The target is an HPt domain-containing protein from bacteria: MRPSEYRQIIRDHLKSAYLLSDEKIDALLPGFLETLRSHLEDLEHVLNGSDMKAMNRRAGHTIKGALLNLGLKDLAAIALAIEKSCLDRKGRAEHAILVGKLKAEIEKII

The starting binder is a nanobody, numbered sequentially along its chain: EVQLLESGGGEVQPGGSLRLSCAASGSDIRYYVMSWYRQAPGKQREWVSTINVLGMTNYAESVKGRFTISRDNAKNTLYLQMSSLRAEDTAVYYCARDGAFFPSGGEEKDYWGQGTLVTVKP

Computed backbone of the complex, before any changes:
């Protein structure tokens, strides 16, 4: 999906769900995207952490909620899959693939 | 590291007032839904109040009209102004970071403070 399409999805969602004006969206969106980047960074560190299960549950749940609040349902579905990962040996490889996919899409928005 | 530190608890008489503060560090609370919860002895933790990114507030019915949640973004601090206090308001009060931007009810909280005790004397 193209960067401009993601930005339009976010804008349309913020207008319809929260009744925000274009001016208000322009003022808030940079902080929302900075916050989203911070959550992605937390998610990227899960496999390096000492308590992968707890870190993944918190980071996965948090980024899923942020993506839903921005109207990015397809990306939130990827975050849900990440949150549900088993994190055994095979599950860690699959987790890394899903995080890489989510990161690539989020970087188009930022 | 995100830390939430509550203060302002104490003993008051019925009908009295208190202002609780929650100083945040390691996170800019401006972009999060912030909440107050409380837990009375022997009871489950219960939701008290929430404020979102737009400053819109919600309250549990038991405190509506008596408690006011607010936020000072420049000080990175959440407040709970409590008035007309009653014995049933006796509890440990916790602030919590609920999630990014807007409420999404029923979700686990990201971070909790350690709590501050409010005692309303009989």
């Amino acid at each position: 999906m193209r960067p401009s399409e993601y930005r339009q999805i976010i804008r349309d969602h913020l207008k319809s769900a929260y009744l925000l004006s274009d001016e208000k969206i322009d003022a808030l969106l940079p902080g929302f995207l900075e916050t989203l980047r911070s959550h992605l960074e937390d998610l990227e560190h899960v496999l390096n952490g000492s308590d992968m299960k707890a870190m993944n549950r918190r980071a996965g749940h948090t980024i899923k909620g942020a993506l839903l609040n921005l109207g990015l349902k397809d990306l939130a579905a990827i975050a849900l899959a990440i949150e549900k990962s088993c994190l055994d040996r095979k599950g860690r490889a699959e987790h890394a693939i899903l995080v890489g996919k989510l990161k690539a899409e989020i970087e188009k928005i930022i | 590291e995100v830390q939430l530190l509550e203060s302002g608890g104490g003993e008051v008489q019925p009908g009295g007032s208190l202002r609780l503060s929650c100083a945040a560090s390691g996170s800019d609370i401006r972009y999060y839904v912030m909440s107050w919860y409380r837990q009375a002895p022997g009871k489950q933790r219960e939701w008290v109040s929430t404020i979102n990114v737009l400053g819109m507030t919600n309250y549990a019915e038991s405190v509506k009209g008596r408690f006011t949640i607010s936020r000072d973004n420049a000080k990175n601090t959440l407040y709970l102004q409590m008035s007309s206090l009653r014995a049933e308001d006796t509890a440990v009060y916790y602030c919590a970071r609920d999630g990014a931007f807007f409420p999404s009810g029923g979700e686990e909280k990201d971070y909790w403070g350690q709590g501050t005790l409010v005692t309303v004397k009989p």

All structures and binding outcomes here are model predictions, and experiments might show something different.

## Variant 1: V53W

The binder's Val53, in CDR2, rests against target Phe32. Is the interaction likely to be reinforced by V53W?

No, it is predicted to be severely undermined. The variant has no reliable pose, perhaps because tryptophan's double ring cannot fit the space valine occupies. The starting design remains the incumbent.

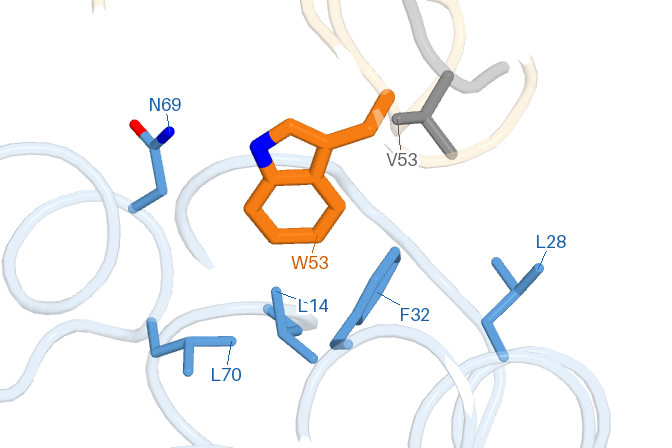
V53W, with the old side chain in gray, the new one in orange, and target Leu14, Leu28, Phe32, Asn69 and Leu70 in blue. In every panel, a dashed line is a polar contact in that particular model; the discussion ignores those that don't recur across predictions.

## Variant 2: F101V/D110Y

In CDR3, Phe101 nestles among target Phe32, Thr35, Ala66, Asn69 and Leu70, while Asp110 hydrogen-bonds to target Thr62. What is the expected binding outcome of F101V/D110Y?

Binding is expected to be greatly diminished, and no dependable complex emerges. Losing either the ring's packing or the aspartate's bond could be responsible.

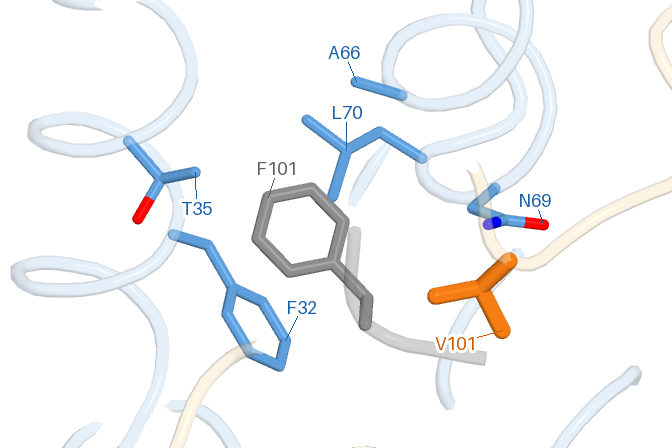
F101V laid onto the incumbent's pose, among target Phe32, Thr35, Ala66, Asn69 and Leu70.

## Variant 3: F101V/Y111Q

The binder's Phe101 fills the patch around target Phe32 and Leu70, and Tyr111, also in CDR3, lies against target Arg58. Does the F101V/Y111Q variant hold on more tightly?

Seemingly not; its predicted grip loosens sharply, and its placement is uncertain. Removing two aromatic rings probably costs packing surface, though their shares cannot be separated.

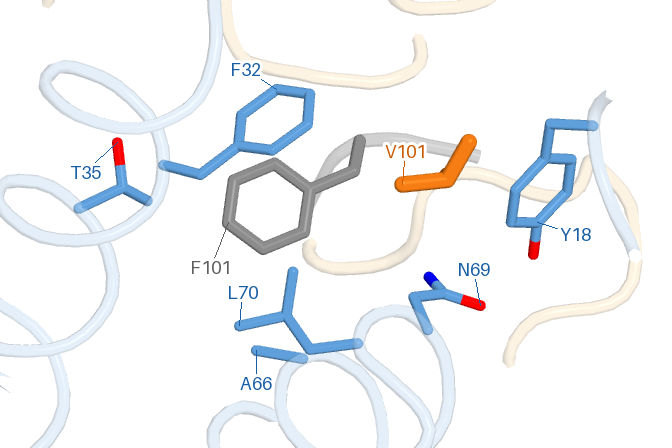
F101V overlaid on the incumbent's pose, near target Tyr18, Phe32, Asn69 and Leu70.

## Variant 4: E108H

Glu108 in CDR3 only grazes target Arg57 and His61. Is the E108H variant an improvement over the incumbent?

No, it is predicted to be on par, and it is not kept. The new histidine settles against target His61, but this apparently peripheral contact brings no net benefit.

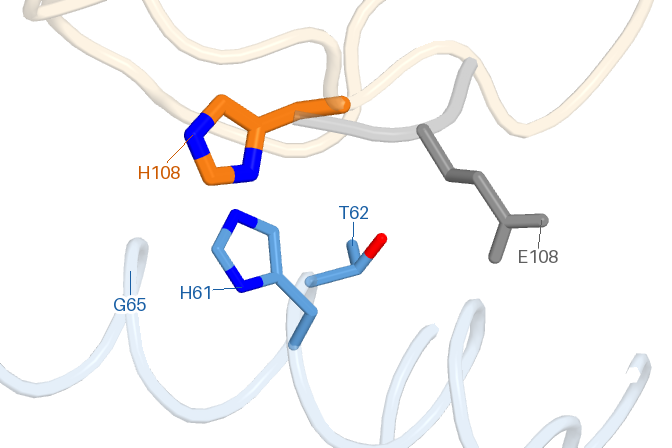
E108H, with the old binder laid onto the new pose, beside target His61, Thr62 and Gly65.

## Variant 5: Y31D/Y111Q

Tyr31 in CDR1 covers target Gly31, and the binder's Tyr111 leans on target Arg58. What's the binding verdict on Y31D/Y111Q?

It is unfavorable, with far weaker predicted binding and no trustworthy pose. Flat rings suit the surfaces that glycine and arginine offer, and smaller polar groups may cover them poorly. Neither substitution can be blamed individually.

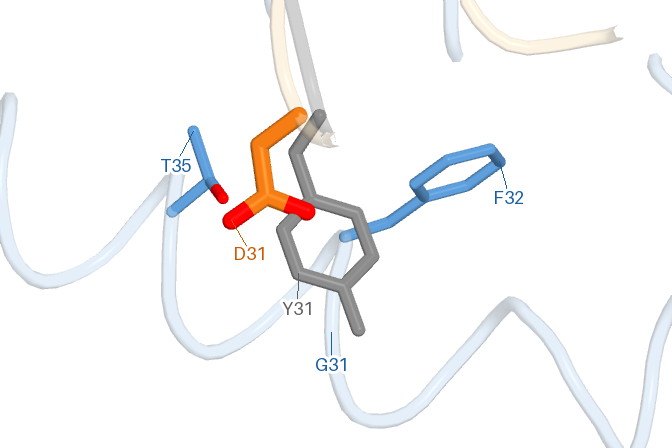
Y31D laid onto the incumbent's pose, facing target Gly31, Phe32 and Thr35.

## Variant 6: E108D

The binder's Glu108 sits at the fringe of target Arg57 and His61. Is the interaction likely to be reinforced by E108D?

No, the prediction leaves it as is, so glutamate stays. Aspartate keeps the charge and just brushes target His61, suggesting that little depends on this side chain.

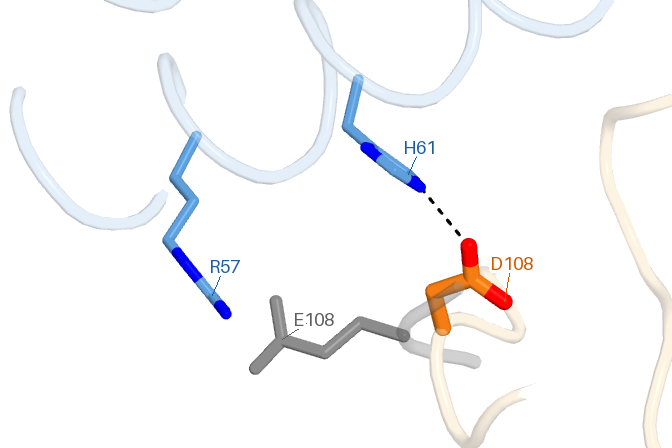
E108D beside target Arg57 and His61.

## Variant 7: F101L

The binder's Phe101 bridges target Phe32 and Thr35 on one side and Ala66, Asn69 and Leu70 on the other. What is the expected outcome of F101L?

Diminished binding is expected, with no well-defined pose. Leucine is also hydrophobic, so the site probably needs the ring's size and flat shape too.

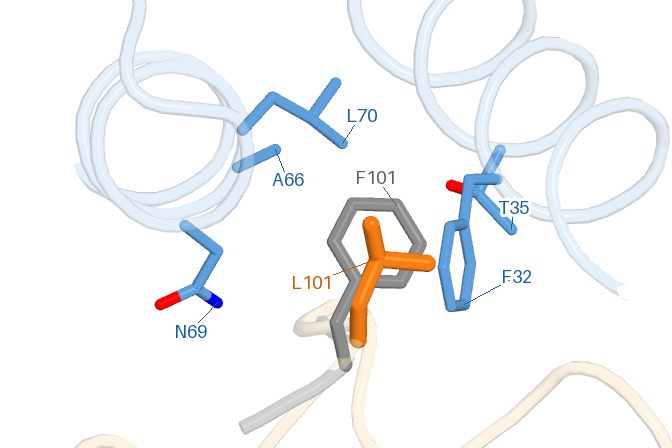
F101L among target Phe32, Thr35, Ala66, Asn69 and Leu70.

## Variant 8: S104A

Ser104 in CDR3 makes only glancing contact with target Asn69. Does the S104A variant hold the target more tightly?

Seemingly not; its modelled grip loosens, and it cannot be placed with confidence. So faint a contact does not explain the loss, although the serine hydroxyl might help shape the loop.

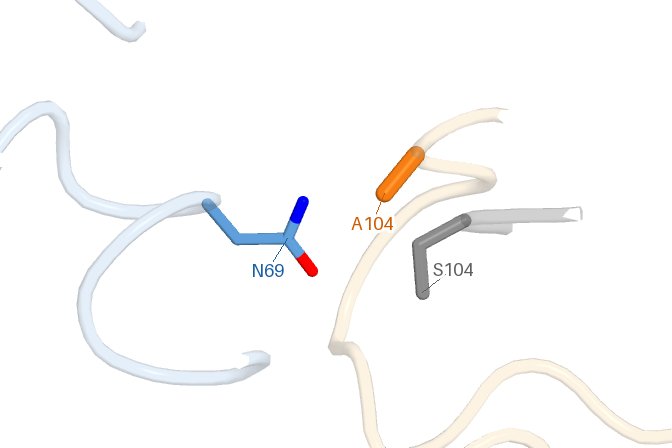
S104A next to target Asn69.

## Variant 9: A100G

Ala100 in CDR3 lightly touches target Ala66 and Asn69. Does the A100G variant improve on the incumbent?

No, it is a predicted step backward, and its pose is unresolved. Glycine allows more backbone motion, which may unsettle the loop right beside the binder's Phe101.

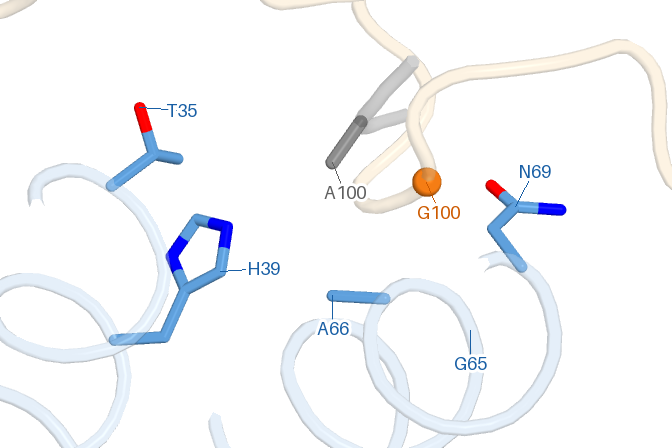
A100G near target Thr35, His39, Gly65, Ala66 and Asn69.

## Variant 10: M56T/K109P

Neither Met56 in CDR2 nor Lys109 in CDR3 keeps in steady contact with the target. What's the verdict on M56T/K109P?

It is favorable, with stronger predicted binding, and this variant becomes the incumbent. Neither new residue makes a lasting contact, so the effect seems indirect. Proline may stiffen CDR3 in a useful shape, but the threonine could equally be contributing.

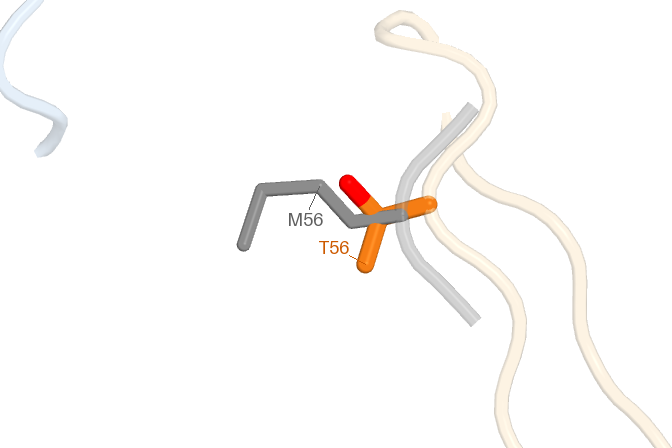
M56T, with no target residue close enough to be drawn.

## Variant 11: L54F/F101R

Leu54 in CDR2 now lies against target Leu20 and Lys24. The binder's Phe101 occupies its usual patch, with a backbone hydrogen bond to target Asn69. Is the interaction likely to be reinforced by L54F/F101R?

No, it is predicted to be badly undermined, leaving no credible pose. Placing arginine's charge in a largely nonpolar site is probably costly, and the bulkier residue at 54 may add to the harm.

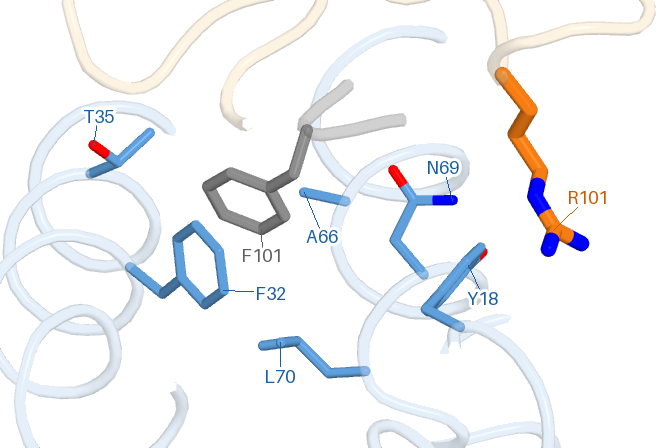
F101R laid onto the incumbent's pose, near target Tyr18, Phe32, Asn69 and Leu70.

## Variant 12: E107S

In the incumbent, Glu107 of CDR3 scarcely reaches target His61. What is the expected binding outcome of E107S?

Improved binding is expected, and the substitution is carried forward. Serine also only skims His61, but the binder's Ala100 now presses on target Ala66 and forms a backbone hydrogen bond to Asn69. Backbone bonds from binder Gly99 to target His39 and from binder Phe101 to Asn69 disappear, as does Leu54's contact with target Lys24. The smaller side chain may let the loop reseat.

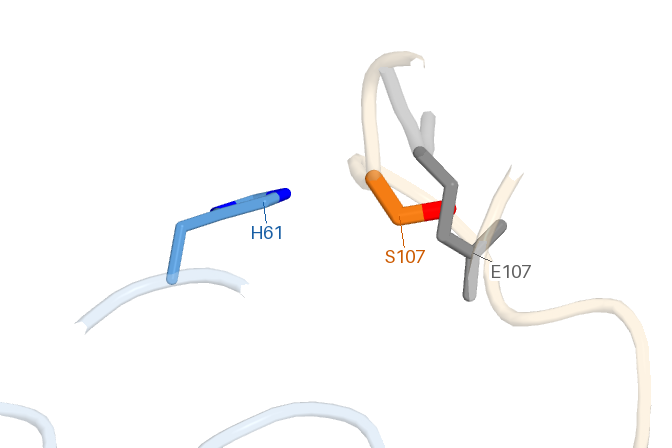
E107S beside target His61.

## Variant 13: N58R

Asn58 in CDR2 has no persistent contact with the target. Does the N58R variant hold on more tightly?

Seemingly not; its computed grip loosens. Arginine finds no steady partner either. The binder's Ala100 loses its contacts with target Ala66 and Asn69, and the backbone bond to Asn69 returns to Phe101, hinting at an indirect shift in seating.

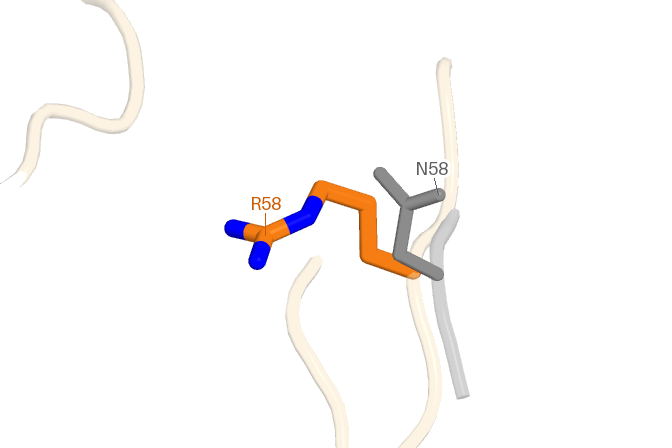
N58R, with no target residue near enough to show.

## Variant 14: Y32F/A100V

Tyr32 in CDR1 rests on target Thr35 and His39, hydrogen-bonding to the latter, while binder Ala100 meets target Ala66 and Asn69. Is the Y32F/A100V variant an improvement over the incumbent?

No, it is modelled as a step backward. Phenylalanine keeps the packing but lacks the hydroxyl for the bond. Valine keeps alanine's contacts and adds target His39. The missing bond, crowding by valine, or both may be at fault.

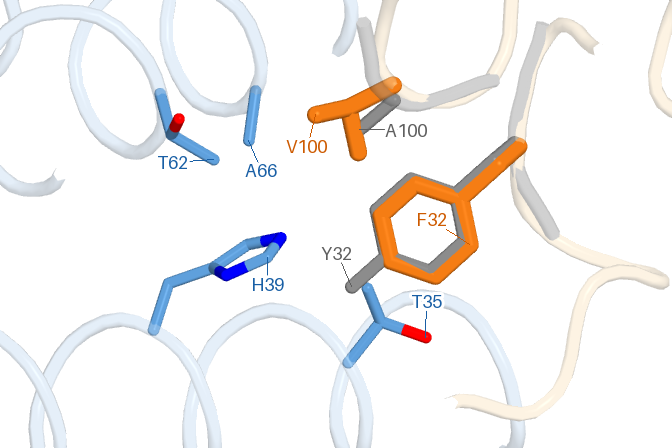
Y32F/A100V with target Thr35, His39, Thr62 and Ala66.

## Variant 15: Y32H

The binder's Tyr32 lies across target Thr35 and His39 and bonds to the histidine. What's the binding verdict on Y32H?

It is indifferent, with no real predicted change, so tyrosine stays. The new histidine only brushes both residues. Binder Ala100 loses its contacts, and Asp110 its backbone bond to target Arg58. In apparent compensation, binder Val53 reaches target Leu28, and the Gly99 and Phe101 backbones bond to target His39 and Asn69, respectively.

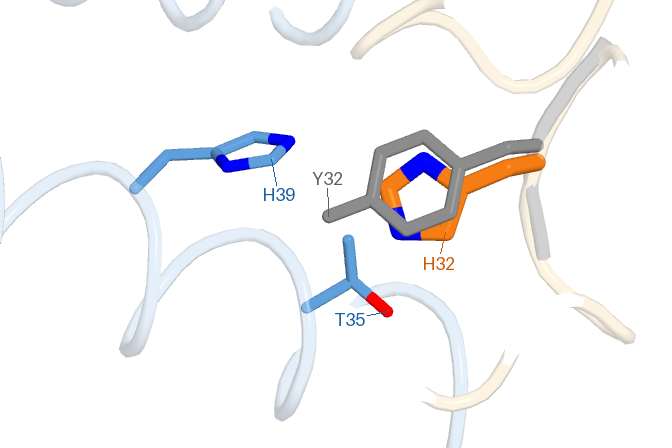
Y32H beside target Thr35 and His39.

## Variant 16: P103E

Pro103 in CDR3 has only marginal contact with target Asn69. Is the interaction likely to be reinforced by P103E?

Yes, it is predicted to be reinforced, making this the new incumbent. Glutamate hydrogen-bonds to target Tyr18, and its backbone bonds to Asn69. Binder Phe102 gains packing against target Leu14 and Leu20, and Ser107 bonds to target His61 in place of the Glu108 backbone. The gain plausibly comes from two groups proline lacks, a carboxylate and a backbone NH.

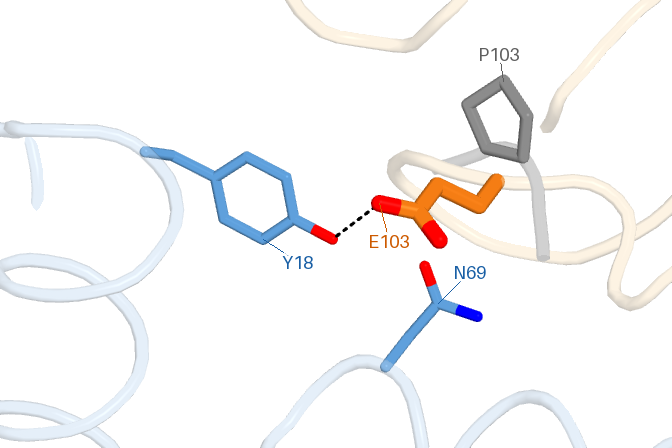
P103E with target Tyr18 and Asn69.

## Variant 17: L54W

The binder's Leu54 sits against Leu20, in a target loop. What is the expected outcome of L54W?

Greatly diminished binding is expected. Tryptophan touches more of the target, spanning Leu20, Lys24 and Leu28. However, binder Phe102 loses its Leu20 contact and its backbone bond to target Asn69, and Glu103 loses its bond to target Tyr18. The large ring seems to gain contacts by displacing CDR3.

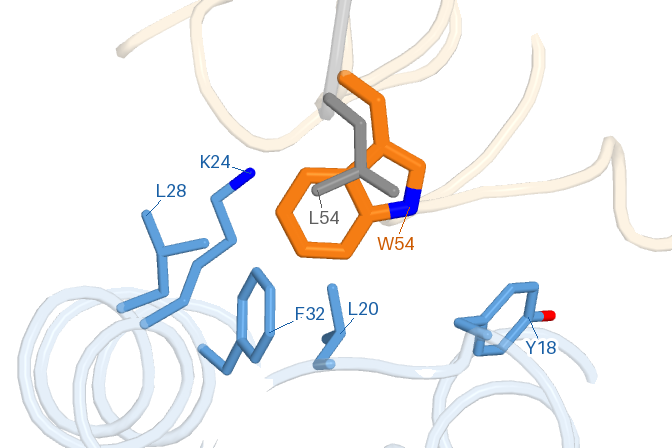
L54W among target Tyr18, Leu20, Lys24, Leu28 and Phe32.

## Variant 18: F101L

In the present incumbent, Phe101 still contacts target Phe32, Thr35, Ala66, Asn69 and Leu70. Does F101L give a tighter hold in this setting?

Seemingly not; the predicted grip loosens drastically. Leucine keeps three partners but misses target Thr35 and Ala66. Neighboring Phe102 also loses its contact with target Leu20 and its backbone bond to Asn69, so underfilling this site probably disturbs the loop as well.

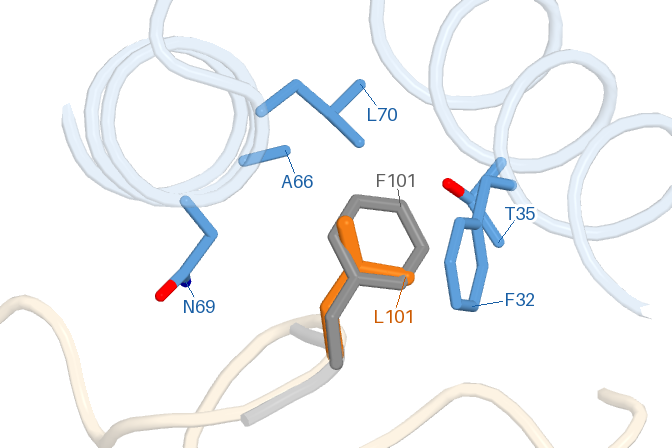
F101L surrounded by target Phe32, Thr35, Ala66, Asn69 and Leu70.

## Variant 19: L54V/A100G

Binder Leu54 meets target Leu20, while Ala100 rests on target Ala66 and bonds through its backbone to Asn69. Is the L54V/A100G variant an improvement over the incumbent?

No, it is predicted to be a large step backward. Valine only grazes target Leu20 and Leu28, and glycine hardly reaches Asn69. Binder Phe101 regains its backbone bond to Asn69, but hydrogen bonds to target His39, Arg58 and His61 vanish. Trimming both residues probably slackens the fit, in unknown proportions.

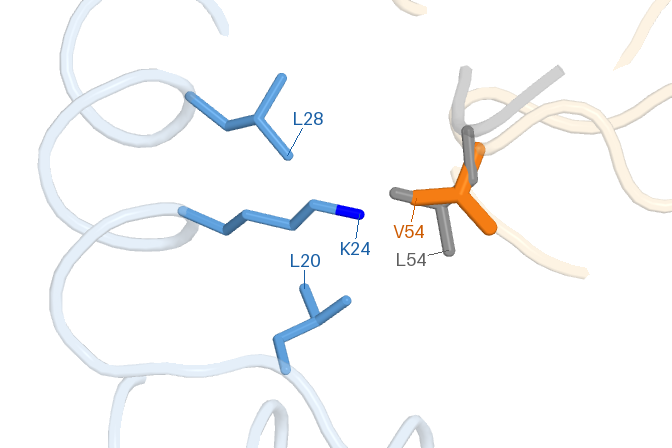
L54V near target Leu20, Lys24 and Leu28.

## What this target wants from a binder

Variant 16 is the best overall, carrying M56T/P103E/E107S/K109P and predicted to bind far better than the start: EVQLLESGGGEVQPGGSLRLSCAASGSDIRYYVMSWYRQAPGKQREWVSTINVLGTTNYAESVKGRFTISRDNAKNTLYLQMSSLRAEDTAVYYCARDGAFFESGGSEPDYWGQGTLVTVKP

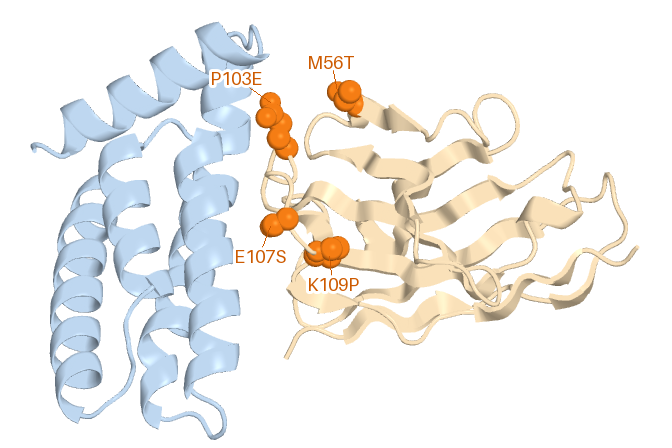
The final complex, with the target in pale blue, the binder in pale orange, and side chains that differ from the start as orange spheres.

The predictions favor an aromatic core in CDR3. Phe101 fills the helical patch around target Phe32, Ala66 and Leu70, while Phe102 extends over target Leu14, Tyr18 and Leu20. Around this core, modest hydrophobic side chains fare best: Val53, Leu54 and Ala100. Binder Tyr31, Tyr32 and Tyr111 add packing, though histidine is tolerated at 32.

Polar contacts complete the modelled fit. The CDR3 backbone bonds to target Asn69, and binder Glu103, Ser107 and Asp110 bond to target Tyr18, His61 and Thr62, respectively. The binder's Thr56 and Pro109 are favored as a pair, Asn58 and Ser104 are worth keeping despite little or no contact, and position 108 accepts aspartate or histidine.

The predictions argue against replacing the ring at 101, putting tryptophan at 53 or 54, or using glycine at 100. An added contact seems worthwhile only if CDR3 stays well seated.